Designing an antibody against ribosome-binding factor A

An arginine on a helix is the most distinctive residue of this site, offering both a positive charge to pair with and a long stalk to lie against. It belongs to ribosome-binding factor A from the Parcubacteria group, and the binder is an antibody Fv. All structures and binding outcomes here are computational estimates, and none has been measured.

Target sequence: MKHRAEKLSSLIREEAALFLEMHADIPPGVLCTVTQVALSADGRYADVFISIFPTTRVGVFLNKFKTWQHEFNVYAKEALRLKHIPAVRFKLDDALLKQERIEKLLEGGGK

Starting antibody: VH: QVELVQSGAEVKKPGESLKISCKGSGYNFTYHWIGWVRQAPGKGLEWMGIIFSLLDVTRYSPSFQGQVTISADKSISTAYLQWSSLKASDTAMYYCARESLDSWYLSFDYWGQGTLVTVSS VL: DIALTQPASVSGSPGQSITISCTGTSSDVRNLNYVSWYQQHPGKAPKLMIYEVTKRPSGVSNRFSGSKSGNTASLTISGLQAEDEADYYCSSAIIIKEIVVFGGGTKLTVL

In silico complex, binder last:
Amino acid sequence: MKHRAEKLSSLIREEAALFLEMHADIPPGVLCTVTQVALSADGRYADVFISIFPTTRVGVFLNKFKTWQHEFNVYAKEALRLKHIPAVRFKLDDALLKQERIEKLLEGGGK
Amino acid sequence: QVELVQSGAEVKKPGESLKISCKGSGYNFTYHWIGWVRQAPGKGLEWMGIIFSLLDVTRYSPSFQGQVTISADKSISTAYLQWSSLKASDTAMYYCARESLDSWYLSFDYWGQGTLVTVSS
Amino acid sequence: DIALTQPASVSGSPGQSITISCTGTSSDVRNLNYVSWYQQHPGKAPKLMIYEVTKRPSGVSNRFSGSKSGNTASLTISGLQAEDEADYYCSSAIIIKEIVVFGGGTKLTVL
Repeated sequence: MKHRAEKLSSLIREEAALFLEMHADIPPGVLCTVTQVALSADGRYADVFISIFPTTRVGVFLNKFKTWQHEFNVYAKEALRLKHIPAVRFKLDDALLKQERIEKLLEGGGK
Repeated sequence: QVELVQSGAEVKKPGESLKISCKGSGYNFTYHWIGWVRQAPGKGLEWMGIIFSLLDVTRYSPSFQGQVTISADKSISTAYLQWSSLKASDTAMYYCARESLDSWYLSFDYWGQGTLVTVSS
Repeated sequence: DIALTQPASVSGSPGQSITISCTGTSSDVRNLNYVSWYQQHPGKAPKLMIYEVTKRPSGVSNRFSGSKSGNTASLTISGLQAEDEADYYCSSAIIIKEIVVFGGGTKLTVL
């Protein structure tokens, strides 16, 4: 069960990365990276975390995630050849933005 | 209909504080960067910075870093520009503008009507 | 130091075509793939006319077109009309620095 979940997460990660590279039409200077796949405890969902550079493009990507998420779920059923795969949700990996927010709070607190 | 409505004109003295507002309607406010642009009398446009209210992320022009504070209240779809201590050189028209999601790069498709700030003794 | 240089003024007669230039003055802007153009009538807010060098927003007349060559982007207005009399600004987004730069503006006079 643990090895099966790890294998599925790795497959989803690989296919999501390939899908974004082929379909996103991302211009030079913009990066879109799959950083993590997390399966829900009940196995019904797979959260695909995507980091964005530069951060000023976050709004454009969030707007595109809904369409790309739908298209990827259609694509993944064929690519993975599994009858029961989790529903994929594209999510922003905001780790760097959270760190920036913490640094701002420490600056404000130091006053 | 997409609309950005700014707070009214202000007449202030040097050293006073000020907070002006920009309220968005007719679209999902939290999915768009909101920018602030200054135009001194008879001068060109100067980009001051942007805010993404969904994540409370700001980016400032180097020329304005530390000079103003950009903030937002996403519950009322409103962005703010504020000064702790105004100078006469802050006399200008101030516009807010919305990021276009049709562009991979920052461009501003809808603009507020502007807020004239006059700072004089 | 990132700068976009525009001529201070240009003029033309009704029905003519005119071109307004926007030249990058540093290495950060020498590839003007991200140029936008704004029209500003006196006392009014700017209006987006061109984005991504050549693209028009919905509702902008096809009399307005954009192009680039090397470090210079250009706005061309064909079939010049009295209502085109305004100030025109180019802008560029510098992706890596997460900043926007405006040109100094060009006053268009229709004679």

The prefixes H: and L: mark the antibody's heavy and light chains, and residues without a prefix are the target's. Numbering runs sequentially along each chain and follows no antibody scheme.

In the starting model that arginine, Arg57, meets the CDR-H3 loop, forming a salt bridge with H:Glu99 and a hydrogen bond with the backbone of H:Trp104. Each variant is built from the current lead and compared with it, beginning with this design.

The first variant puts tyrosine in place of H:Leu55 and isoleucine in place of H:Val57 in CDR-H2, with isoleucine in place of H:Leu106 in CDR-H3. It ranks about the same, so the lead stands. Where leucine only grazes Leu92, Asp94 and Leu97, the tyrosine lies against them and hydrogen bonds to Asp94. H:Ile57 keeps valine's contact with Leu97. Losses may offset the gain, since H:Ile106 draws back from Arg57 and H:Phe52 leaves Leu62.

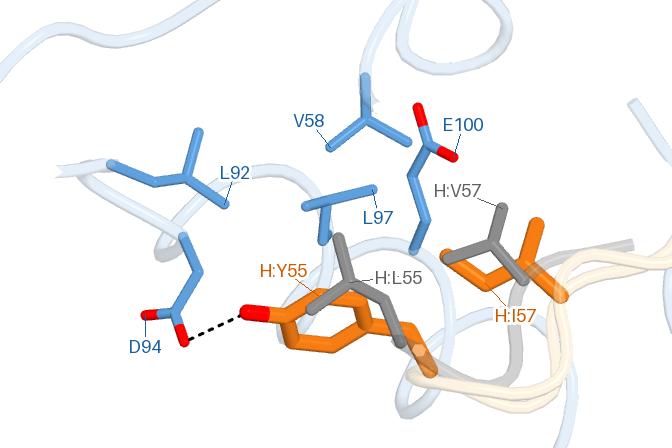
Tyrosine in place of H:Leu55 and isoleucine in place of H:Val57, with old side chains gray, new ones orange, and target residues including Leu92, Asp94 and Leu97 blue. The close-ups each come from a single predicted structure, whose polar contacts are dashed; the discussion ignores those that don't recur across predictions.

Glutamate in place of both H:Leu55 and CDR-H3's H:Tyr105 is predicted to strengthen binding greatly. The antibody shifts on the target. H:Glu55 only brushes Thr55, and H:Glu105 trades the ring's contact with Pro27 for a light touch on Arg57. H:Phe52 leaves Gly59 and Leu62 and joins H:Val57 against Thr56. An acid near Arg57 may be favorable, but the contacts do not explain so large a gain. Both glutamates pass into the new lead.

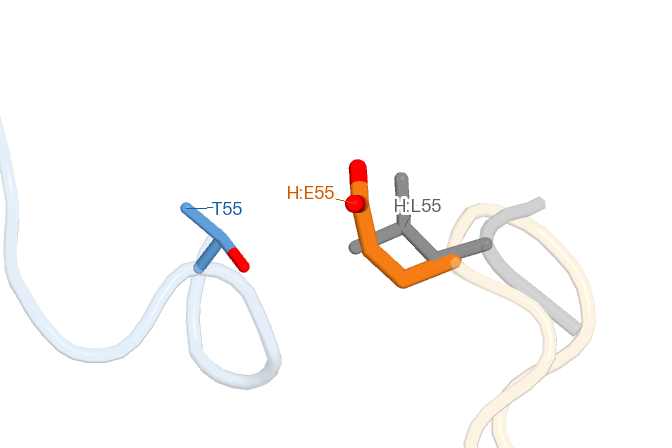
Glutamate in place of H:Leu55 near Thr55, with the old binder laid onto the new pose.

The next variant has leucine in place of H:Trp33 in CDR-H1, glycine in place of L:Arg30 in CDR-L1 and alanine in place of L:Ile96 in CDR-L3. It ranks worse and is dropped. Leucine rests on Thr56 as tryptophan does, and the light-chain positions make little or no contact before or after. The cost may be indirect: H:Asp102 loses a hydrogen bond to Asn63 and H:Tyr31 leaves Gly59, although other contacts form.

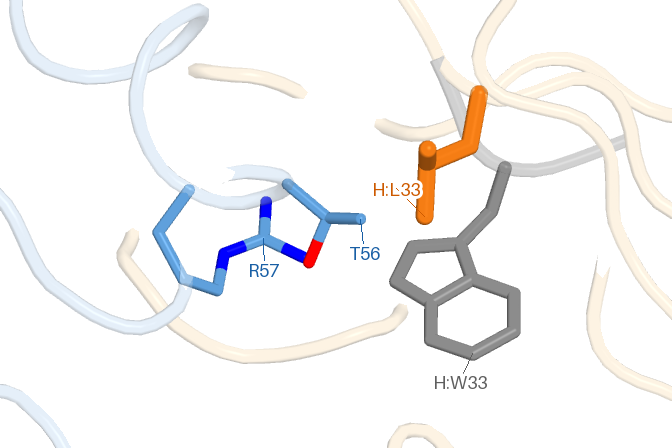
Leucine in place of H:Trp33, beside Thr56 and Arg57.

Proline in place of H:Val57, with leucine in place of both L:Ile95 and L:Ile96, is expected to reduce affinity sharply. In the current lead the valine sits against Thr56, while the isoleucines skim Arg57 and Gly29. The variant cannot be placed reliably on the target, so its contacts are unknown. Proline restricts the backbone and might distort CDR-H2, but the CDR-L3 swaps could contribute.

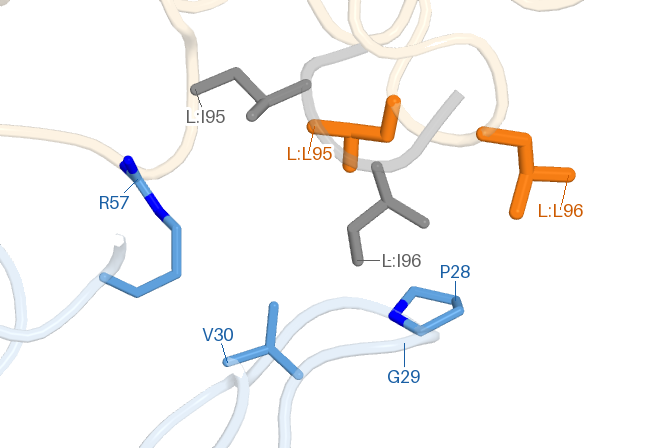
Leucine in place of L:Ile95 and L:Ile96, laid onto the earlier pose near Pro28, Gly29, Val30 and Arg57.

Arginine in place of H:Tyr31 in CDR-H1 comes with two reversions, leucine in place of H:Glu55 and tyrosine in place of H:Glu105. The set is predicted to be harmless, and the lead is unchanged. The pose shifts, with H:Leu55 settling on Leu92 and H:Tyr105 regaining Pro27, while arginine holds Gly59 and Leu62 more loosely than tyrosine does. Neither glutamate therefore seems indispensable, at least alongside H:Arg31.

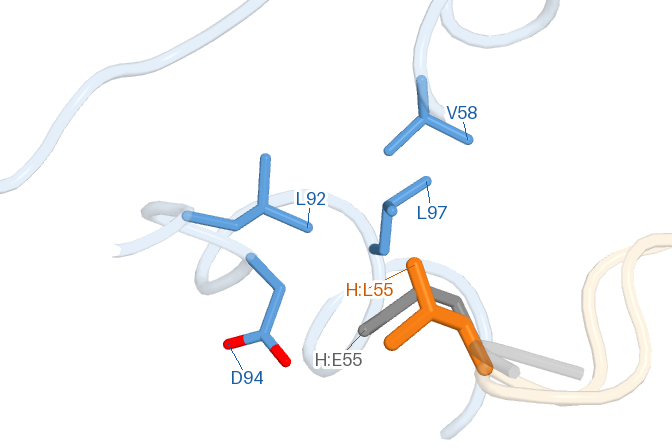
Leucine in place of H:Glu55 near Val58, Leu92, Asp94 and Leu97, with the old binder laid onto the new pose.

With isoleucine in place of H:Phe52 and proline in place of H:Leu54 in CDR-H2, plus glycine in place of H:Ser103 in CDR-H3, the design ranks far worse. No dependable pose emerges. The lead's phenylalanine covers Thr56 and Val58, whereas the leucine and serine hardly reach the target. Losing the flat ring could matter, as could stiffening one loop while loosening another.

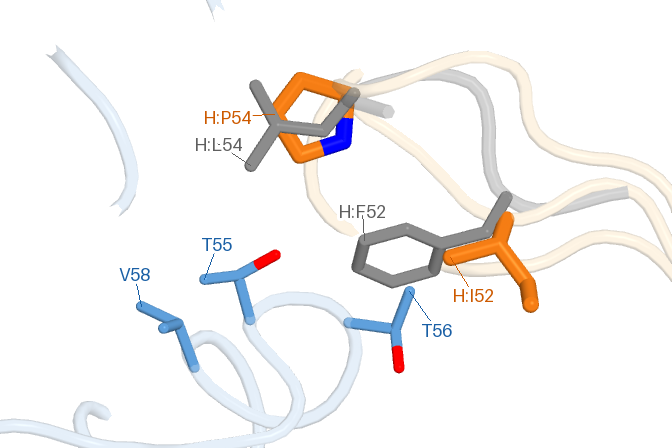
Isoleucine in place of H:Phe52 and proline in place of H:Leu54, near Thr55, Thr56 and Val58.

Leucine in place of H:Trp33, tyrosine in place of H:Glu55 and isoleucine in place of H:Leu106 are together expected to enhance affinity. Unlike the glutamate, the tyrosine reaches Leu92, Asp94 and Leu97. This mixed patch plausibly suits a ring that can cover the leucines while its hydroxyl offers the aspartate a hydrogen bond. H:Ile106 leans on Arg57, where the lead's leucine has no steady contact, and the smaller H:Leu33 eases off Thr56. In CDR-H2, H:Arg59 gains a hydrogen bond to Thr55 and a salt bridge with Glu100.

These swaps join H:Glu105 in the new lead. Each new residue has already appeared in a variant that brought no gain, so the benefit seems to depend on context.

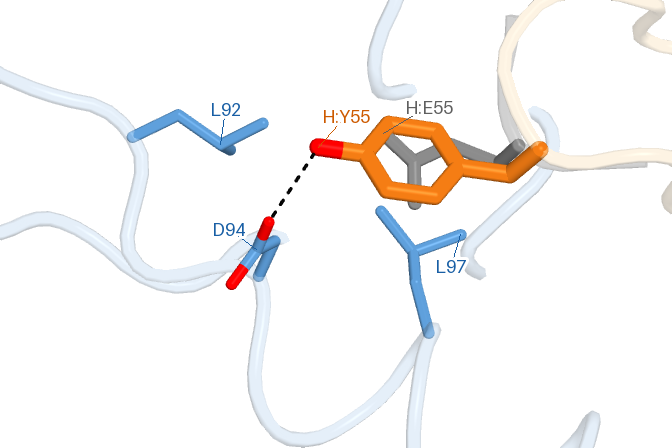
Tyrosine in place of H:Glu55 near Leu92, Asp94 and Leu97, with the old binder laid onto the new pose.

Now take lysine in place of H:Tyr31, tyrosine in place of H:Phe52 and arginine in place of H:Tyr55. This is predicted to be very harmful, and the complex cannot be modelled with confidence. The lead's rings rest on Leu62, Val58 and the patch around Leu92, respectively. Adding charges and a hydroxyl along this largely nonpolar surface may be costly, though no single swap can be blamed.

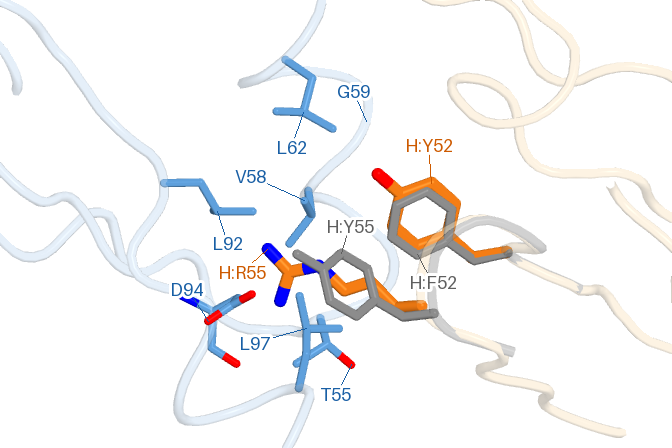
Arginine in place of H:Tyr55 and tyrosine in place of H:Phe52, laid onto the earlier pose near Val58, Leu62, Leu92 and Asp94.

A variant with leucine in place of H:Tyr55 and proline in place of H:Ile106 is predicted to weaken binding. Leucine touches Val58 and Leu97 but gives up Leu92 and the hydrogen bond to Asp94, while proline still lies against Arg57. H:Arg59 also loses its hold on Thr55, Thr56 and Glu100. The lost polar contacts or proline's constraint on CDR-H3 could be responsible.

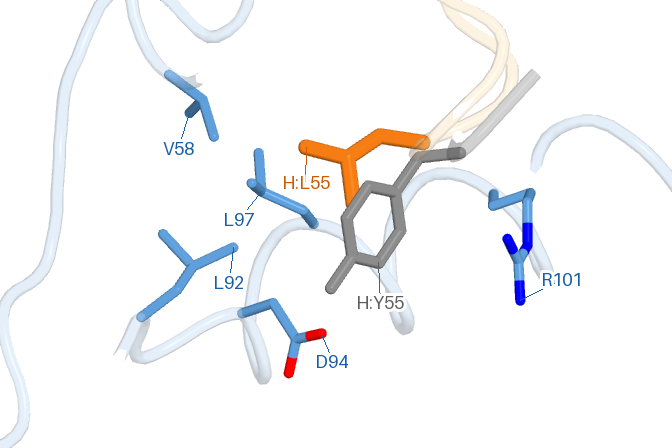
Leucine in place of H:Tyr55, with Val58, Leu92, Asp94, Leu97 and Arg101.

Valine in place of H:Tyr31, paired with methionine in place of H:Trp104, ranks worse. The lead's tryptophan fills a pocket lined by Ile26, Pro27, Val30, Cys32, Ile52, Arg57, Val60 and Trp68, and hydrogen bonds to the backbone of Ala24. Methionine keeps Pro27 and the backbone bond to Arg57, but otherwise lies against Phe61 and Lys64. A thin side chain with no hydrogen-bond donor probably replaces the indole poorly, although valine also forfeits the contact with Leu62.

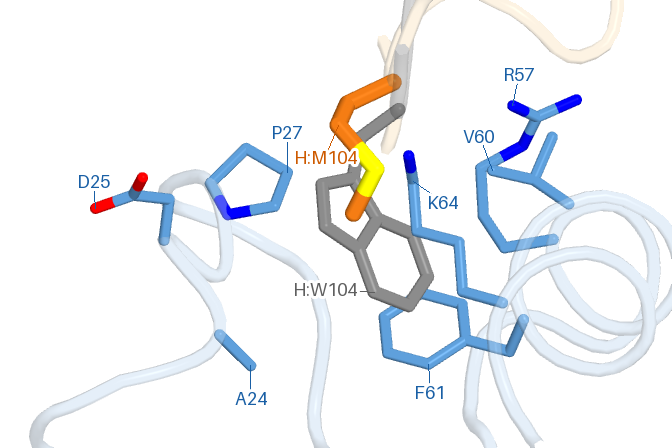
Methionine in place of H:Trp104, with Ala24, Pro27, Arg57, Phe61 and Lys64.

Next come methionine in place of H:Tyr31, glutamate in place of H:Thr58 in CDR-H2 and tyrosine in place of H:Asp102 in CDR-H3. They are expected to reduce affinity. Methionine preserves the Leu62 contact, tyrosine grazes Lys64 as aspartate does, and glutamate turns a faint touch on Lys104 into a salt bridge. These local contacts do not explain the decline, though the loss of the H:Trp104 hydrogen bond to Ala24 might.

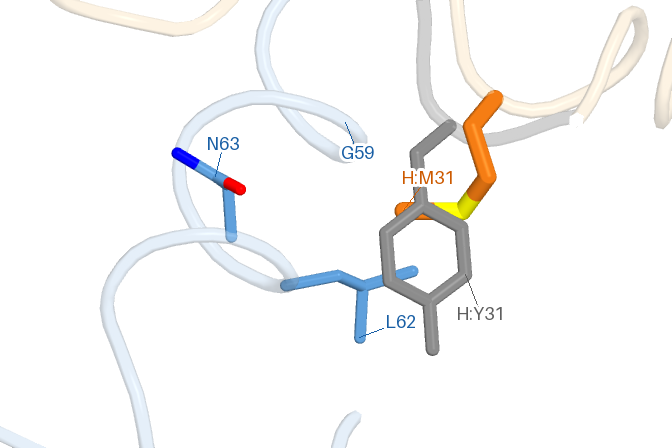
Methionine in place of H:Tyr31, beside Gly59, Leu62 and Asn63.

Serine in place of H:Leu33, tyrosine in place of H:Trp104 and arginine in place of H:Glu105 are predicted to weaken binding severely. The model finds no convincing placement. The lead's leucine makes only slight contact, so suspicion falls on CDR-H3. Tyrosine may fit the tryptophan's pocket badly, and the new arginine puts positive charge on a residue whose backbone bonds to Arg57 in the lead.

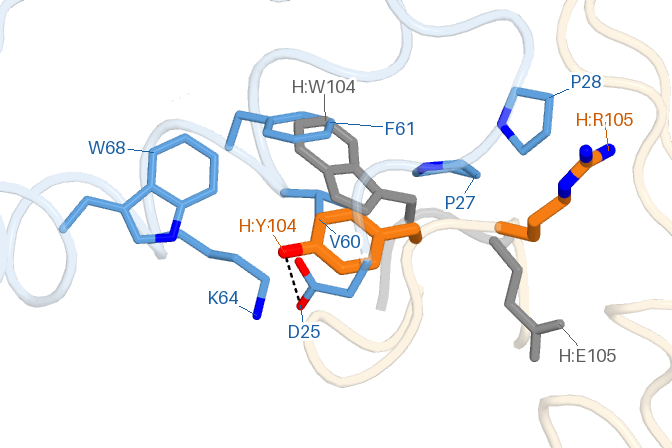
Tyrosine in place of H:Trp104 and arginine in place of H:Glu105, near Pro27, Val60, Lys64 and Trp68.

Another variant carries tyrosine in place of H:Leu33, glutamate in place of H:Ile50 in CDR-H2 and tryptophan in place of L:Tyr34 in CDR-L1. It ranks worse. The new tyrosine hydrogen bonds to the backbone of Thr56, Val58 and Gly59, glutamate exchanges a contact with Thr56 for a salt bridge with Arg57, and tryptophan stays on Pro27. However, H:Tyr31 leaves Leu62 and H:Arg59 parts from Thr55 and Glu100. The new bonds may not repay those losses and the cost of stripping water from polar groups.

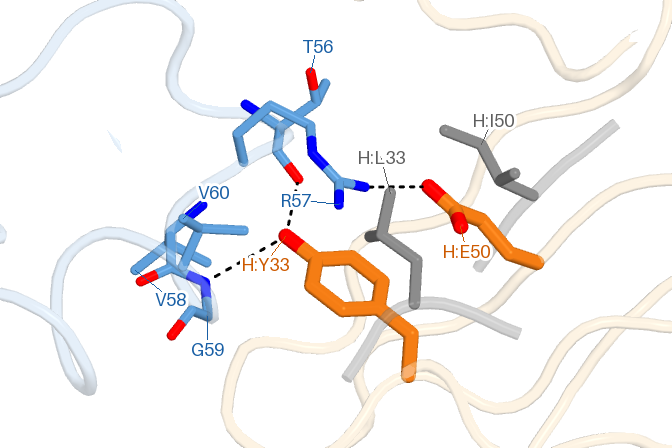
Tyrosine in place of H:Leu33 and glutamate in place of H:Ile50, along the target from Thr56 to Val60.

Putting arginine in place of H:Phe52, tyrosine in place of H:Arg59 and lysine in place of H:Trp104 is predicted to be highly harmful. There is no trustworthy pose to inspect. Positive charges replace the rings that cover Val58 and fill the hydrophobic pocket, and tyrosine cannot form a salt bridge with Glu100. Any of these could contribute.

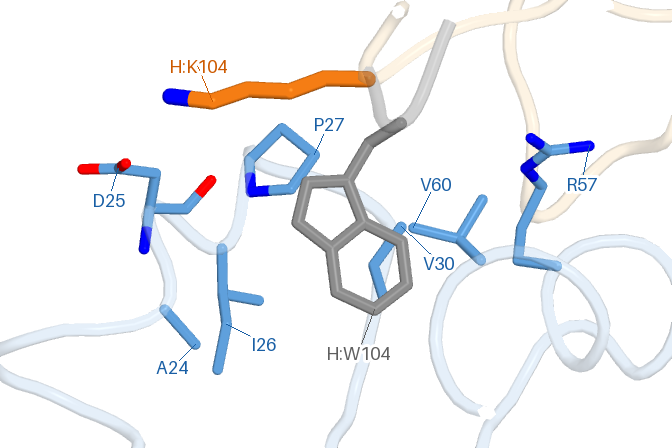
Lysine in place of H:Trp104, laid onto the earlier pose near Ala24, Ile26, Pro27, Val30 and Val60.

Threonine in place of H:Asp102 and phenylalanine in place of L:Tyr34 leave predicted binding about level and are not carried forward. Threonine skims Lys64 much as aspartate does, and phenylalanine keeps the contact with Pro27. That contact appears to use the ring and to have little need of the hydroxyl.

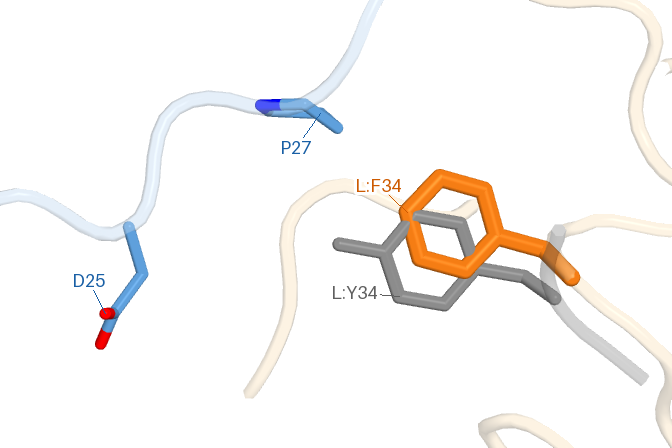
Phenylalanine in place of L:Tyr34, beside Asp25 and Pro27.

With isoleucine in place of H:Tyr31 and arginine in place of H:Tyr55, the design ranks about the same, and the current lead stays. Isoleucine only brushes Gly59 and Leu62, and arginine leaves the Leu92 patch to hydrogen bond with Thr55. H:Arg59 loses its contacts, but H:Phe52 gains Thr55 and Thr56 and H:Leu33 settles on Thr56, which may compensate. Since H:Arg55 is tolerated here, the earlier steep drop involving it more likely reflects H:Lys31, H:Tyr52 or the combination.

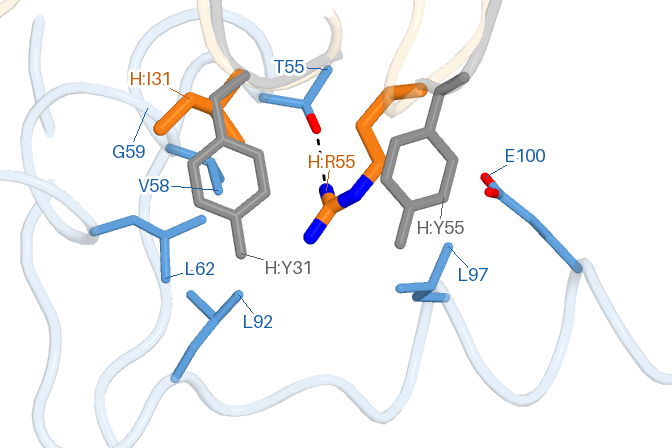
Arginine in place of H:Tyr55 and isoleucine in place of H:Tyr31 near Thr55, Gly59, Leu62 and Leu92, with the old binder laid onto the new pose.

Glutamine in place of H:Glu99, with histidine in place of H:Trp104, is expected to reduce affinity greatly. The bound arrangement becomes too uncertain to read. Glutamine lacks the charge that pairs with Arg57, and histidine is smaller and more polar than tryptophan. Both probably hurt, but their shares cannot be separated.

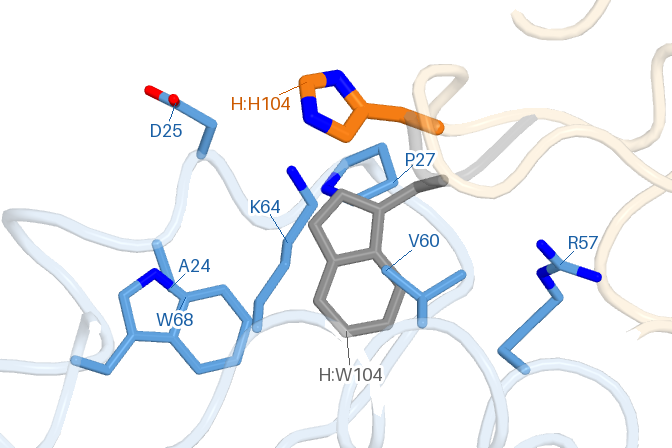
Histidine in place of H:Trp104, laid onto the earlier pose near Ala24, Pro27, Arg57, Val60 and Trp68.

The best design overall has leucine in place of H:Trp33, tyrosine in place of H:Leu55, glutamate in place of H:Tyr105 and isoleucine in place of H:Leu106. It ranks far better than the start, and its interface is predicted with moderate confidence.

Final antibody: VH: QVELVQSGAEVKKPGESLKISCKGSGYNFTYHLIGWVRQAPGKGLEWMGIIFSLYDVTRYSPSFQGQVTISADKSISTAYLQWSSLKASDTAMYYCARESLDSWEISFDYWGQGTLVTVSS VL: DIALTQPASVSGSPGQSITISCTGTSSDVRNLNYVSWYQQHPGKAPKLMIYEVTKRPSGVSNRFSGSKSGNTASLTISGLQAEDEADYYCSSAIIIKEIVVFGGGTKLTVL

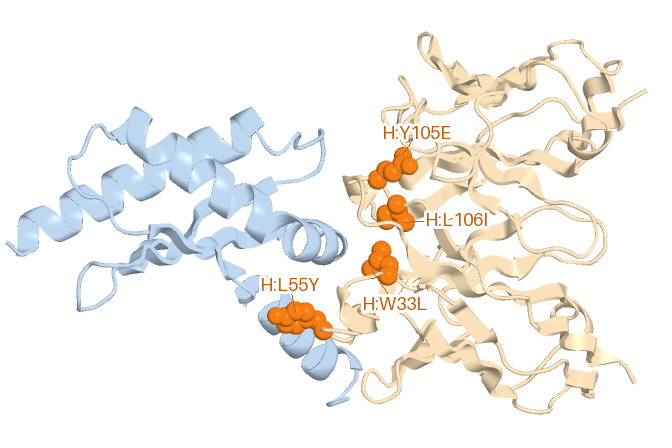
The whole final complex, with the target pale blue, the binder pale orange and the side chains that differ from the start as orange spheres.

Against this target, the predictions favor a CDR-H3 that fills the hydrophobic pocket and surrounds Arg57. That means the broad indole of H:Trp104, the negative charge of H:Glu99, a backbone hydrogen bond from H:Glu105 and the nonpolar side chain of H:Ile106, with H:Leu101 lying along the helix. Every variant that replaces the tryptophan ranks worse, although each also carries other swaps.

Around this center, the models favor the nonpolar ring of H:Phe52 on Val58 and retain an aromatic residue such as L:Tyr34 on Pro27, with L:Ile95 and L:Glu98 against Pro54. H:Tyr55 suits Leu92, Asp94 and Leu97, and H:Arg59 pairs with Glu100, though an arrangement without those contacts ranks similarly. The predictions argue against combinations that put smaller or charged side chains in the pocket, replace H:Phe52, remove the acids near Arg57 or bring proline into the heavy-chain loops. They also suggest judging any new salt bridge or hydrogen bond by what the rest of the interface gives up for it.